The target is a bacterial VRR-NUC domain-containing protein.

Target sequence: MARIPKHMNGGHDQVVKKLAGQLKQDGWQVKADLPNRKQPDPIGKKGRIPDIQATKLGRNKLIEVETPSTVNSHREQASTFRRSAAQKKNASFDLVLADDD

Starting binder sequence: DDDIKIESIEIEEDEEYDVIVVDVVLDNGTEYEVIVKLEDGKPVFYFYSIDEGVYLTLTANGVIDKSNPDDVEEFLAEAAKIAEIIEALLLQ

All structures and binding changes described here are computed predictions, not laboratory measurements.

## Mutant 1

What does K37->Y + N68->R, in strand 3 and a loop of the binder, do to binding?

Prediction: Predicted affinity falls, so the starting design remains the baseline. Binder K37 lies against target Q87 and hydrogen-bonds to it, while binder N68 has no lasting contact. The mutant cannot be placed reliably on the target, leaving its contacts unknown. Losing the lysine's bond may matter, but neither substitution is tested alone.

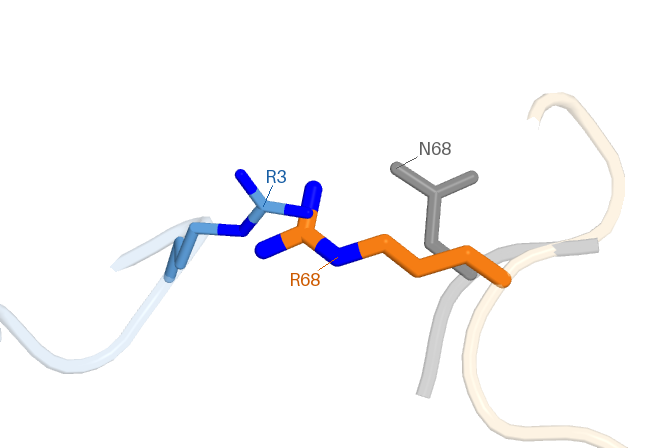
N68->R is overlaid on the earlier pose near target R3, with the old side chain gray, the new one orange and the target blue. Throughout, dashed lines are the polar contacts of just the one model drawn; the description keeps to bonds found in a majority of the models.

## Mutant 2

How does the binder respond to the loop substitution E16->F?

Prediction: Predicted binding is weaker, and E16 stays. This glutamate rests against target G44, K45 and T80, hydrogen-bonding to T80 and the K45 backbone. A phenylalanine side chain cannot form such bonds, which may explain the loss, although the mutant's position on the target is uncertain.

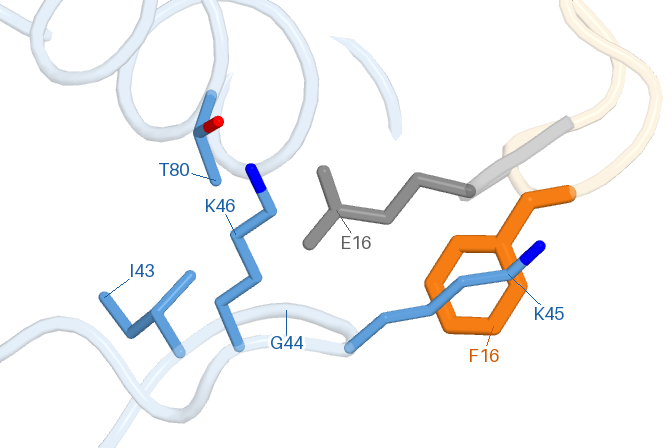
E16->F is shown with target I43, G44, K45, K46 and T80.

## Mutant 3

Does L89->I, in the binder's helix 1, make a difference?

Prediction: The substitution is predicted to impair binding and is dropped. Binder L89 has no persistent target contact, and the mutant gives no dependable complex, so contacts do not explain the result. Isoleucine branches close to the backbone and generally suits helices less well than leucine, making an effect on the binder's own fold possible.

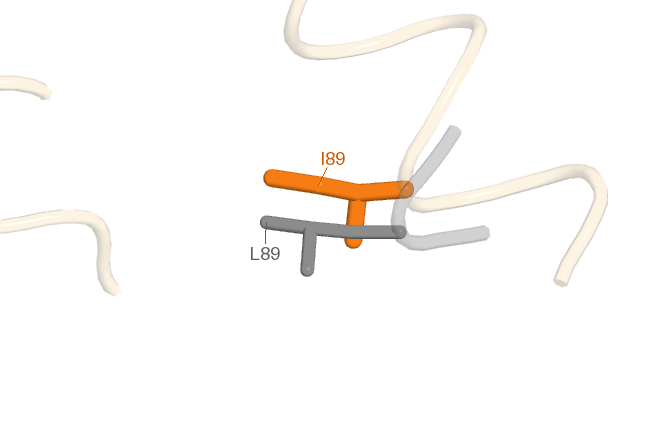
L89->I is shown with no target residue close enough to draw.

## Mutant 4

What follows from E33->M + Y46->I, in binder strands 3 and 4?

Prediction: Predicted affinity falls, and the baseline is unchanged. Binder E33 forms salt bridges with target R82 and R83, while binder Y46 leans on target A86 and Q87. No clear binding arrangement emerges for the mutant. Methionine removes the charge that complements the arginines, and isoleucine has less reach than tyrosine, so either could contribute.

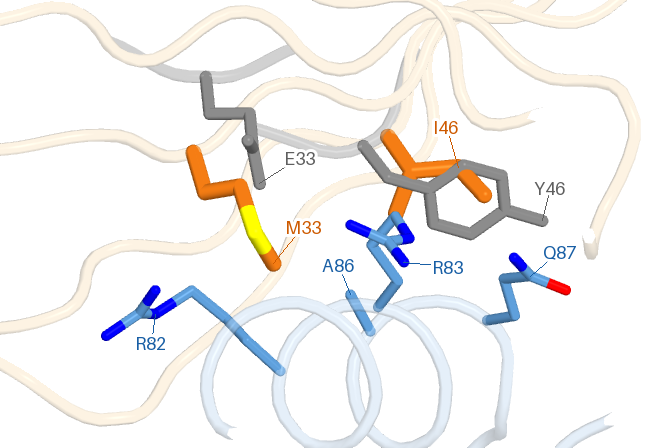
E33->M + Y46->I is shown with target R82, R83, A86 and Q87.

## Mutant 5

How does E16->Y + I35->Y + K37->H, which puts rings in a binder loop and strand 3, fare?

Prediction: The combination is predicted to weaken binding and is set aside. In the baseline, binder E16 hydrogen-bonds to target K45 and T80, binder I35 fits against target R83 and Q87, and binder K37 bonds to that same glutamine. Rigid rings might crowd these sites or disrupt their bonds, but the modelled complex is too uncertain to tell.

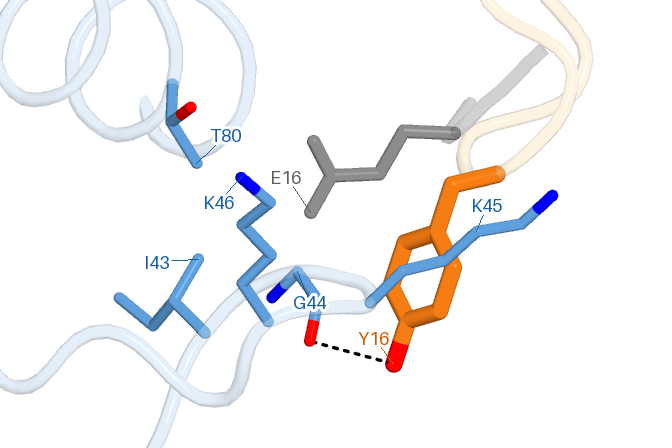
E16->Y is shown with target I43, G44, K45, K46 and T80.

## Mutant 6

What is the effect of D14->E + Y17->S, in binder strand 1 and the loop after it?

Prediction: Predicted binding is weaker, so neither substitution is kept. Binder D14 forms a salt bridge with target R83, and binder Y17 covers T80, R83 and S84 on a target helix. The mutant's contacts are unresolved. Serine gives up the ring's broad surface, a plausible cost, though the longer acid at position 14 could also fit less well.

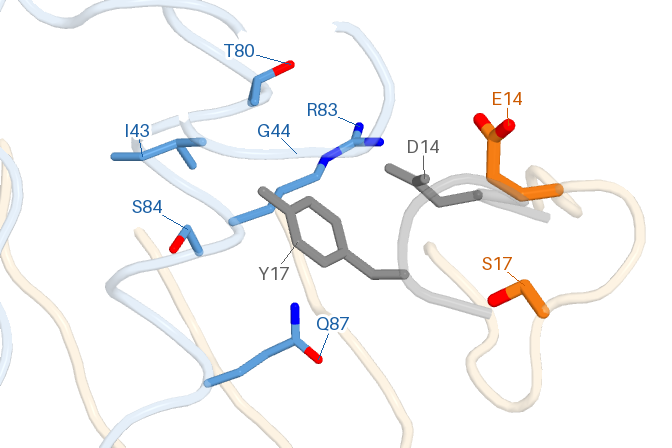
D14->E + Y17->S is overlaid on the earlier pose beside target I43, G44, T80, R83, S84 and Q87.

## Mutant 7

What happens with I35->V, in binder strand 3?

Prediction: Predicted affinity drops, and the starting design is still the baseline. Binder I35 sits against target R83 and Q87, whereas the valine mutant has no trustworthy placement. Valine is just one carbon smaller, suggesting that isoleucine's extra reach helps it meet the carbon stems of these long polar side chains.

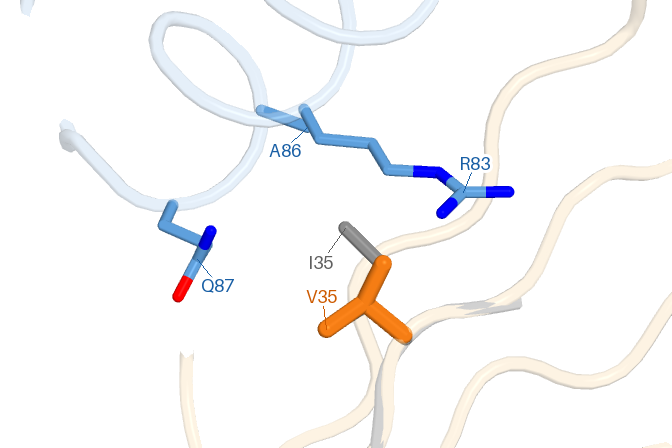
I35->V is overlaid on the earlier pose beside target R83, A86 and Q87.

## Mutant 8

How do the binder loop substitutions Y17->F + G53->P affect binding?

Prediction: Predicted affinity rises, and this mutant becomes the baseline. Binder F17 lacks tyrosine's hydrogen bond to the target T80 backbone, but still covers target T80, R83 and S84, adds I43 and Q87, and bonds to Q87 through its own backbone. Binder P53 nestles against target K6, L95 and L97, where glycine has no stable contact.

The whole binder also shifts. Its E31 gains a salt bridge with target R75, its E33 bonds to target S79, and its I35 trades target Q87 for R82. Hydrogen bonds from binder E15 to target K45 and binder E16 to target T80 disappear. Better nonpolar packing plausibly helps, but neither substitution can be credited alone.

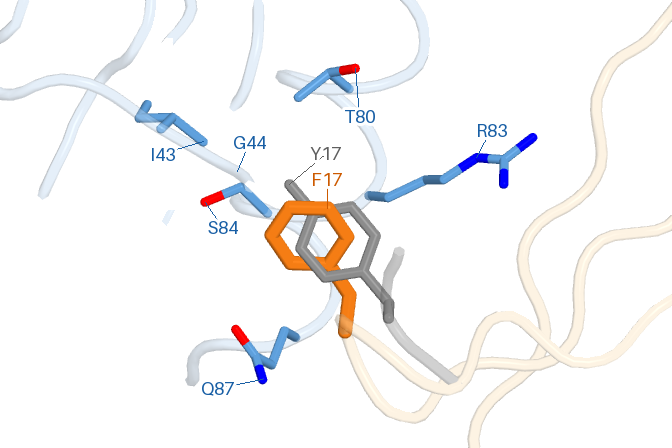
Y17->F is shown with target I43, G44, T80, R83, S84 and Q87.

## Mutant 9

What does E12->Q, in binder strand 1, change?

Prediction: It is predicted to weaken binding, so E12 is retained. The glutamate forms a salt bridge with target R83, which glutamine only grazes. Binder K37 also loses a bond to the target Q87 backbone, and binder Y46 loses contact with target A86. Since glutamine is similar in size, the missing charge is the likely cause.

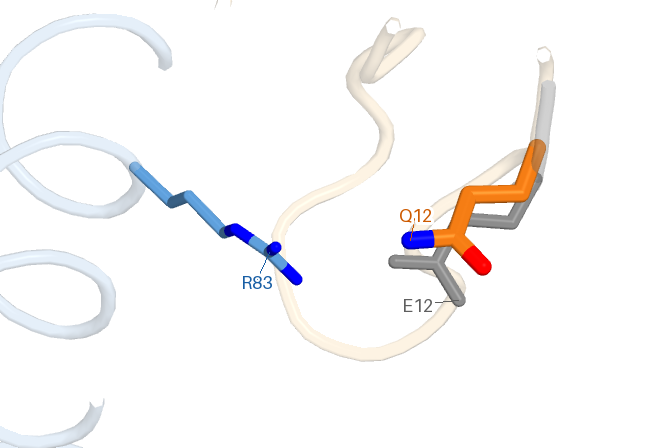
E12->Q is shown with target R83.

## Mutant 10

Where does E16->S + F17->Y, at neighbouring binder loop positions, leave binding?

Prediction: Predicted binding is far weaker, and both substitutions are discarded. Binder E16 lies along target G44 and K45, while binder F17 fits between target I43 and the helix carrying R83. The mutant cannot be positioned with any certainty. The restored hydroxyl may suit the shifted pose poorly, but shortening residue 16 could matter just as much.

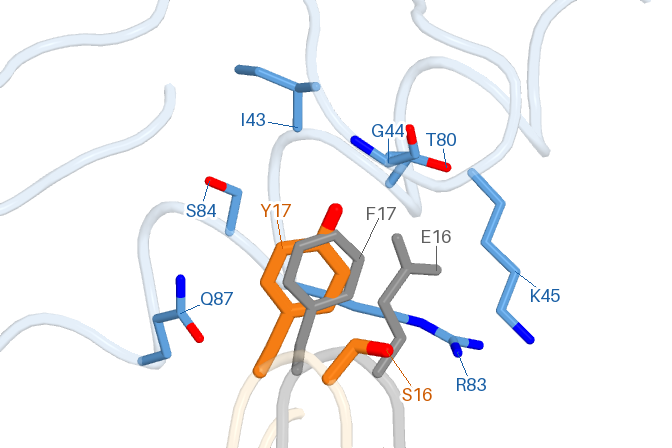
E16->S + F17->Y is shown with target I43, G44, K45, T80, R83, S84 and Q87.

## Mutant 11

How does E12->I, in binder strand 1, compare with the baseline?

Prediction: Predicted affinity falls, and the baseline holds. Isoleucine loses the salt bridge to target R83 and finds no lasting contact in its place. Binder E33 also loses its bridge to R83. Binder E16 gains one, and binder Y55 bonds to target D94, apparently without compensating. Together with E12->Q, this suggests that position 12 needs its negative charge.

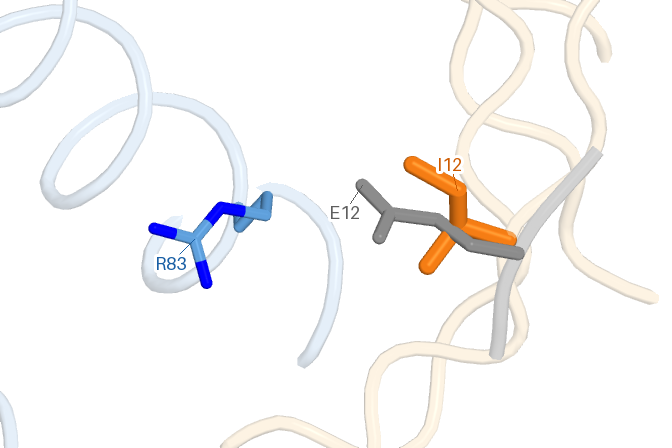
E12->I is shown with target R83.

## Mutant 12

What comes of E16->L + I50->L + P53->Q, all in binder loops?

Prediction: Predicted affinity falls sharply, and none is carried forward. In the baseline, binder E16 meets target G44 and K45, binder I50 meets target R75, and binder P53 meets target K6, L95 and L97. The mutant's binding arrangement is unclear. Flexible, polar glutamine may suit the target's leucines less well than proline, but its effect cannot be separated from the others.

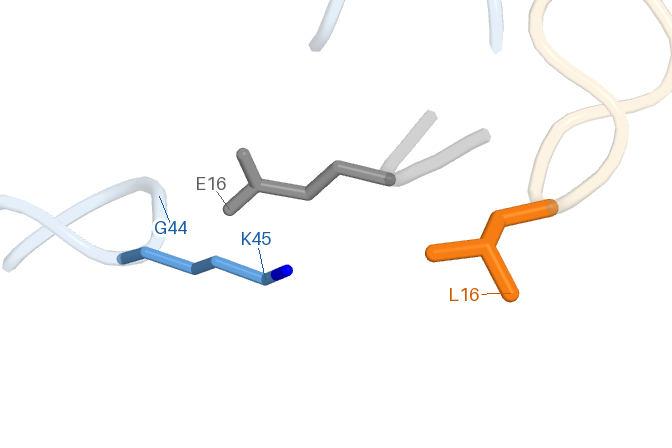
E16->L is overlaid on the earlier pose beside target G44 and K45.

## Mutant 13

Does the binder loop substitution I50->T alter binding?

Prediction: Predicted binding is weaker, so I50 stays. Isoleucine rests against target R75, whereas threonine keeps no regular contact with the target. The smaller, more polar side chain probably offers too little surface to lie along the arginine.

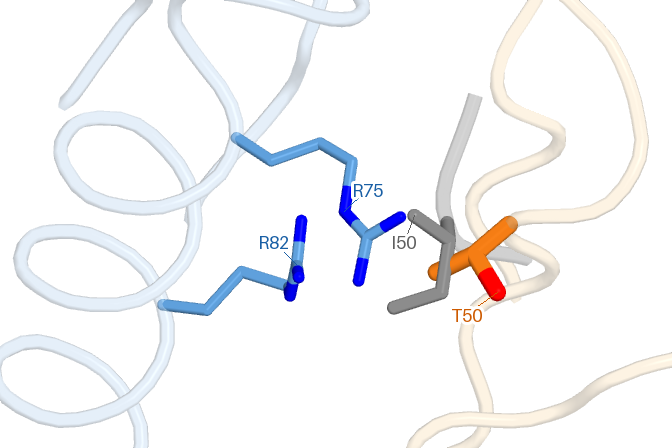
I50->T is shown with target R75 and R82.

## Mutant 14

What is the result of Y55->S, in binder strand 5?

Prediction: The substitution is predicted to improve binding and joins the baseline. By this stage binder Y55 only brushes target D94, and serine makes no persistent contact. Binder D71 also stops touching target K6. No new contact accounts for the gain; perhaps the bulky ring costs more to accommodate than it contributes.

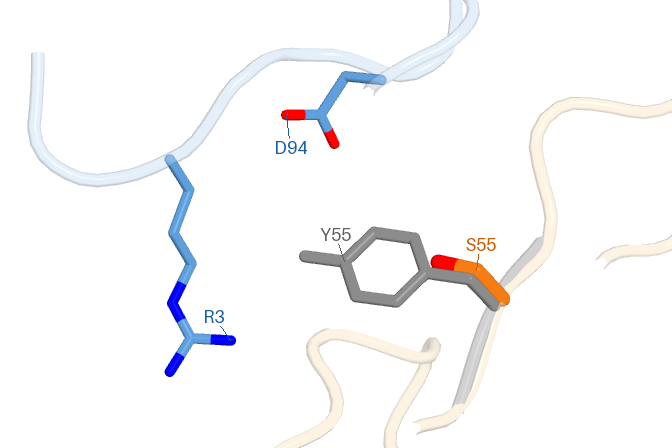
Y55->S is shown with target R3 and D94.

## Mutant 15

How does the binder fare with Y48->D, in strand 4?

Prediction: This is predicted to impair binding severely, and Y48 is kept. Its ring lies against target R82 and F93, while the aspartate mutant yields no reliable complex. An acid might seem a good partner for arginine, but the result suggests that this site depends on broad aromatic packing. Aspartate also tends to be unfavorable in strands.

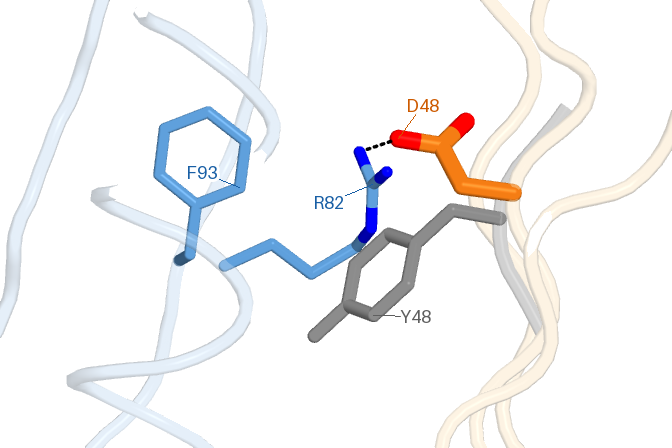
Y48->D is shown with target R82 and F93.

## Mutant 16

What does E39->I, in binder strand 3, do?

Prediction: Predicted binding is stronger, and I39 enters the baseline. Neither residue holds a consistent target contact here. Binder F17 loses its hydrogen bond to target Q87, binder E33 its salt bridge to target R83, and binder K37 its bond to the target A86 backbone. These changes do not explain the gain, though isoleucine's preference for strands may help.

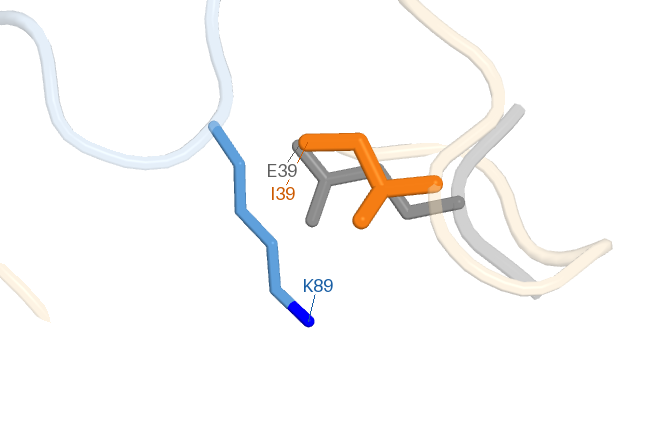
E39->I is shown with target K89.

## Mutant 17

How does binding respond to Y46->R + I64->K, in binder strand 4 and a loop?

Prediction: Predicted affinity rises, and both substitutions are carried forward. Binder R46 keeps tyrosine's contact with target A86 and adds hydrogen bonds to the backbone of target A85, K88 and A91. Binder K64 bonds to the target K89 backbone, where isoleucine has no regular partner. Binder E33 regains its bridge to target R83 and binder D51 meets target R75, while binder I35 leaves target R82.

The target helix ends here, and the free carbonyl oxygens at such an end suit positively charged donors. That likely explains the gain, though each substitution's share is unknown.

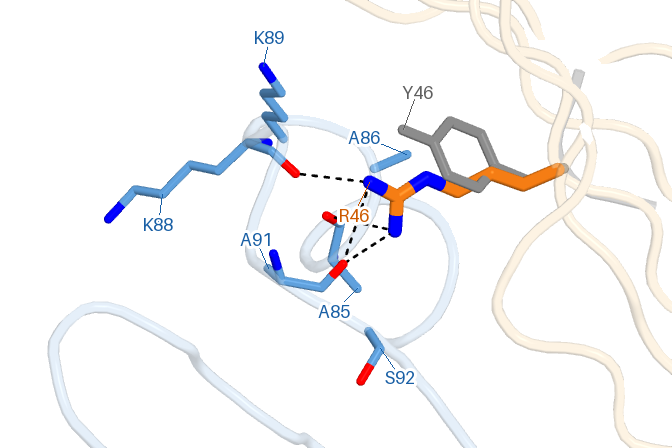
Y46->R is shown with target A85, A86, K88, K89, A91 and S92.

## Mutant 18

What follows from E52->T + V54->D + V72->M, in a binder loop and helix 1?

Prediction: The set is predicted to strengthen binding and becomes the baseline. Binder D54 forms a salt bridge with target K6, where valine has no stable contact. Binder residue 52 only skims target L95 before and after, and binder residue 72 stays unengaged. Binder I35 regains target R82, while binder D51 loses its packing against target R75. The new charge pair is a plausible cause, but it is not tested alone.

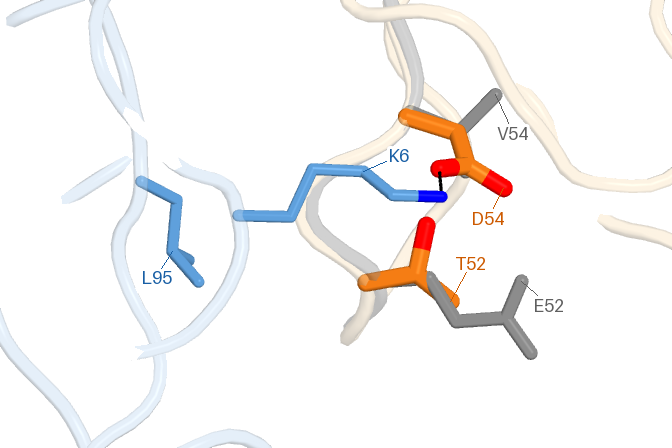
E52->T + V54->D is shown with target K6 and L95.

## Mutant 19

What is the effect of the binder loop substitution D70->P?

Prediction: Predicted affinity is essentially unchanged, and the baseline keeps D70. The aspartate forms a salt bridge with target K6, which proline scarcely reaches. That bridge appears dispensable, perhaps because binder D54 also pairs with the lysine.

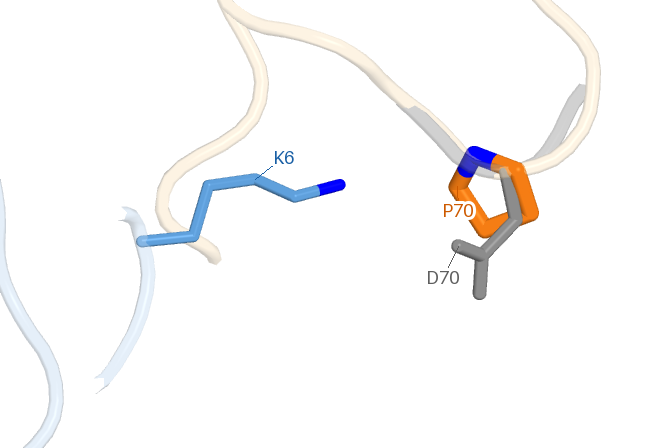
D70->P is shown with target K6.

## The final design

The best design is mutant 18, with far stronger predicted binding than the start and a confidently modelled interface. It carries Y17->F + E39->I + Y46->R + E52->T + G53->P + V54->D + Y55->S + I64->K + V72->M.

Final binder sequence: DDDIKIESIEIEEDEEFDVIVVDVVLDNGTEYEVIVKLIDGKPVFRFYSIDTPDSLTLTANGVKDKSNPDDMEEFLAEAAKIAEIIEALLLQ

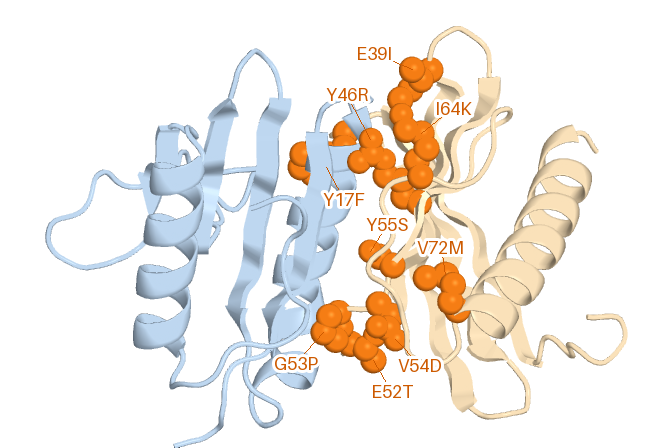
The final complex shows the target in pale blue and the binder in pale orange, with side chains that differ from the start as orange spheres.

## What this target wants

The predictions favor acids around the target's arginines. In the final design, binder E12, D14 and E33 pair with target R83, E33 also with target R82, and binder E31 and D51 with target R75. The evidence is clearest at position 12, where both neutral replacements lower predicted affinity.

Alongside these charges, the predictions favor substantial nonpolar side chains: binder F17 between target I43 and the helix, binder I35 along that helix, binder Y48 against target R82 and F93, and binder I50 against target R75. They also favor long positive donors at binder positions 46 and 64, facing the backbone at the target helix's end, and binder P53 and D54 near target K6, with the proline covering target L95 and L97. Support for these last four, and for F17, comes only from combined substitutions.

The predictions argue against neutralizing binder E12 or shrinking binder I35, Y48 or I50. Every mutant that replaces binder E16 also has weaker predicted binding, though only E16->F isolates that position. Contacts are not the whole story: binder S55 and I39 raise predicted affinity with no lasting contact when introduced (I39 does meet target K89 in the final design), while the conservative L89->I in the binder's helix lowers it.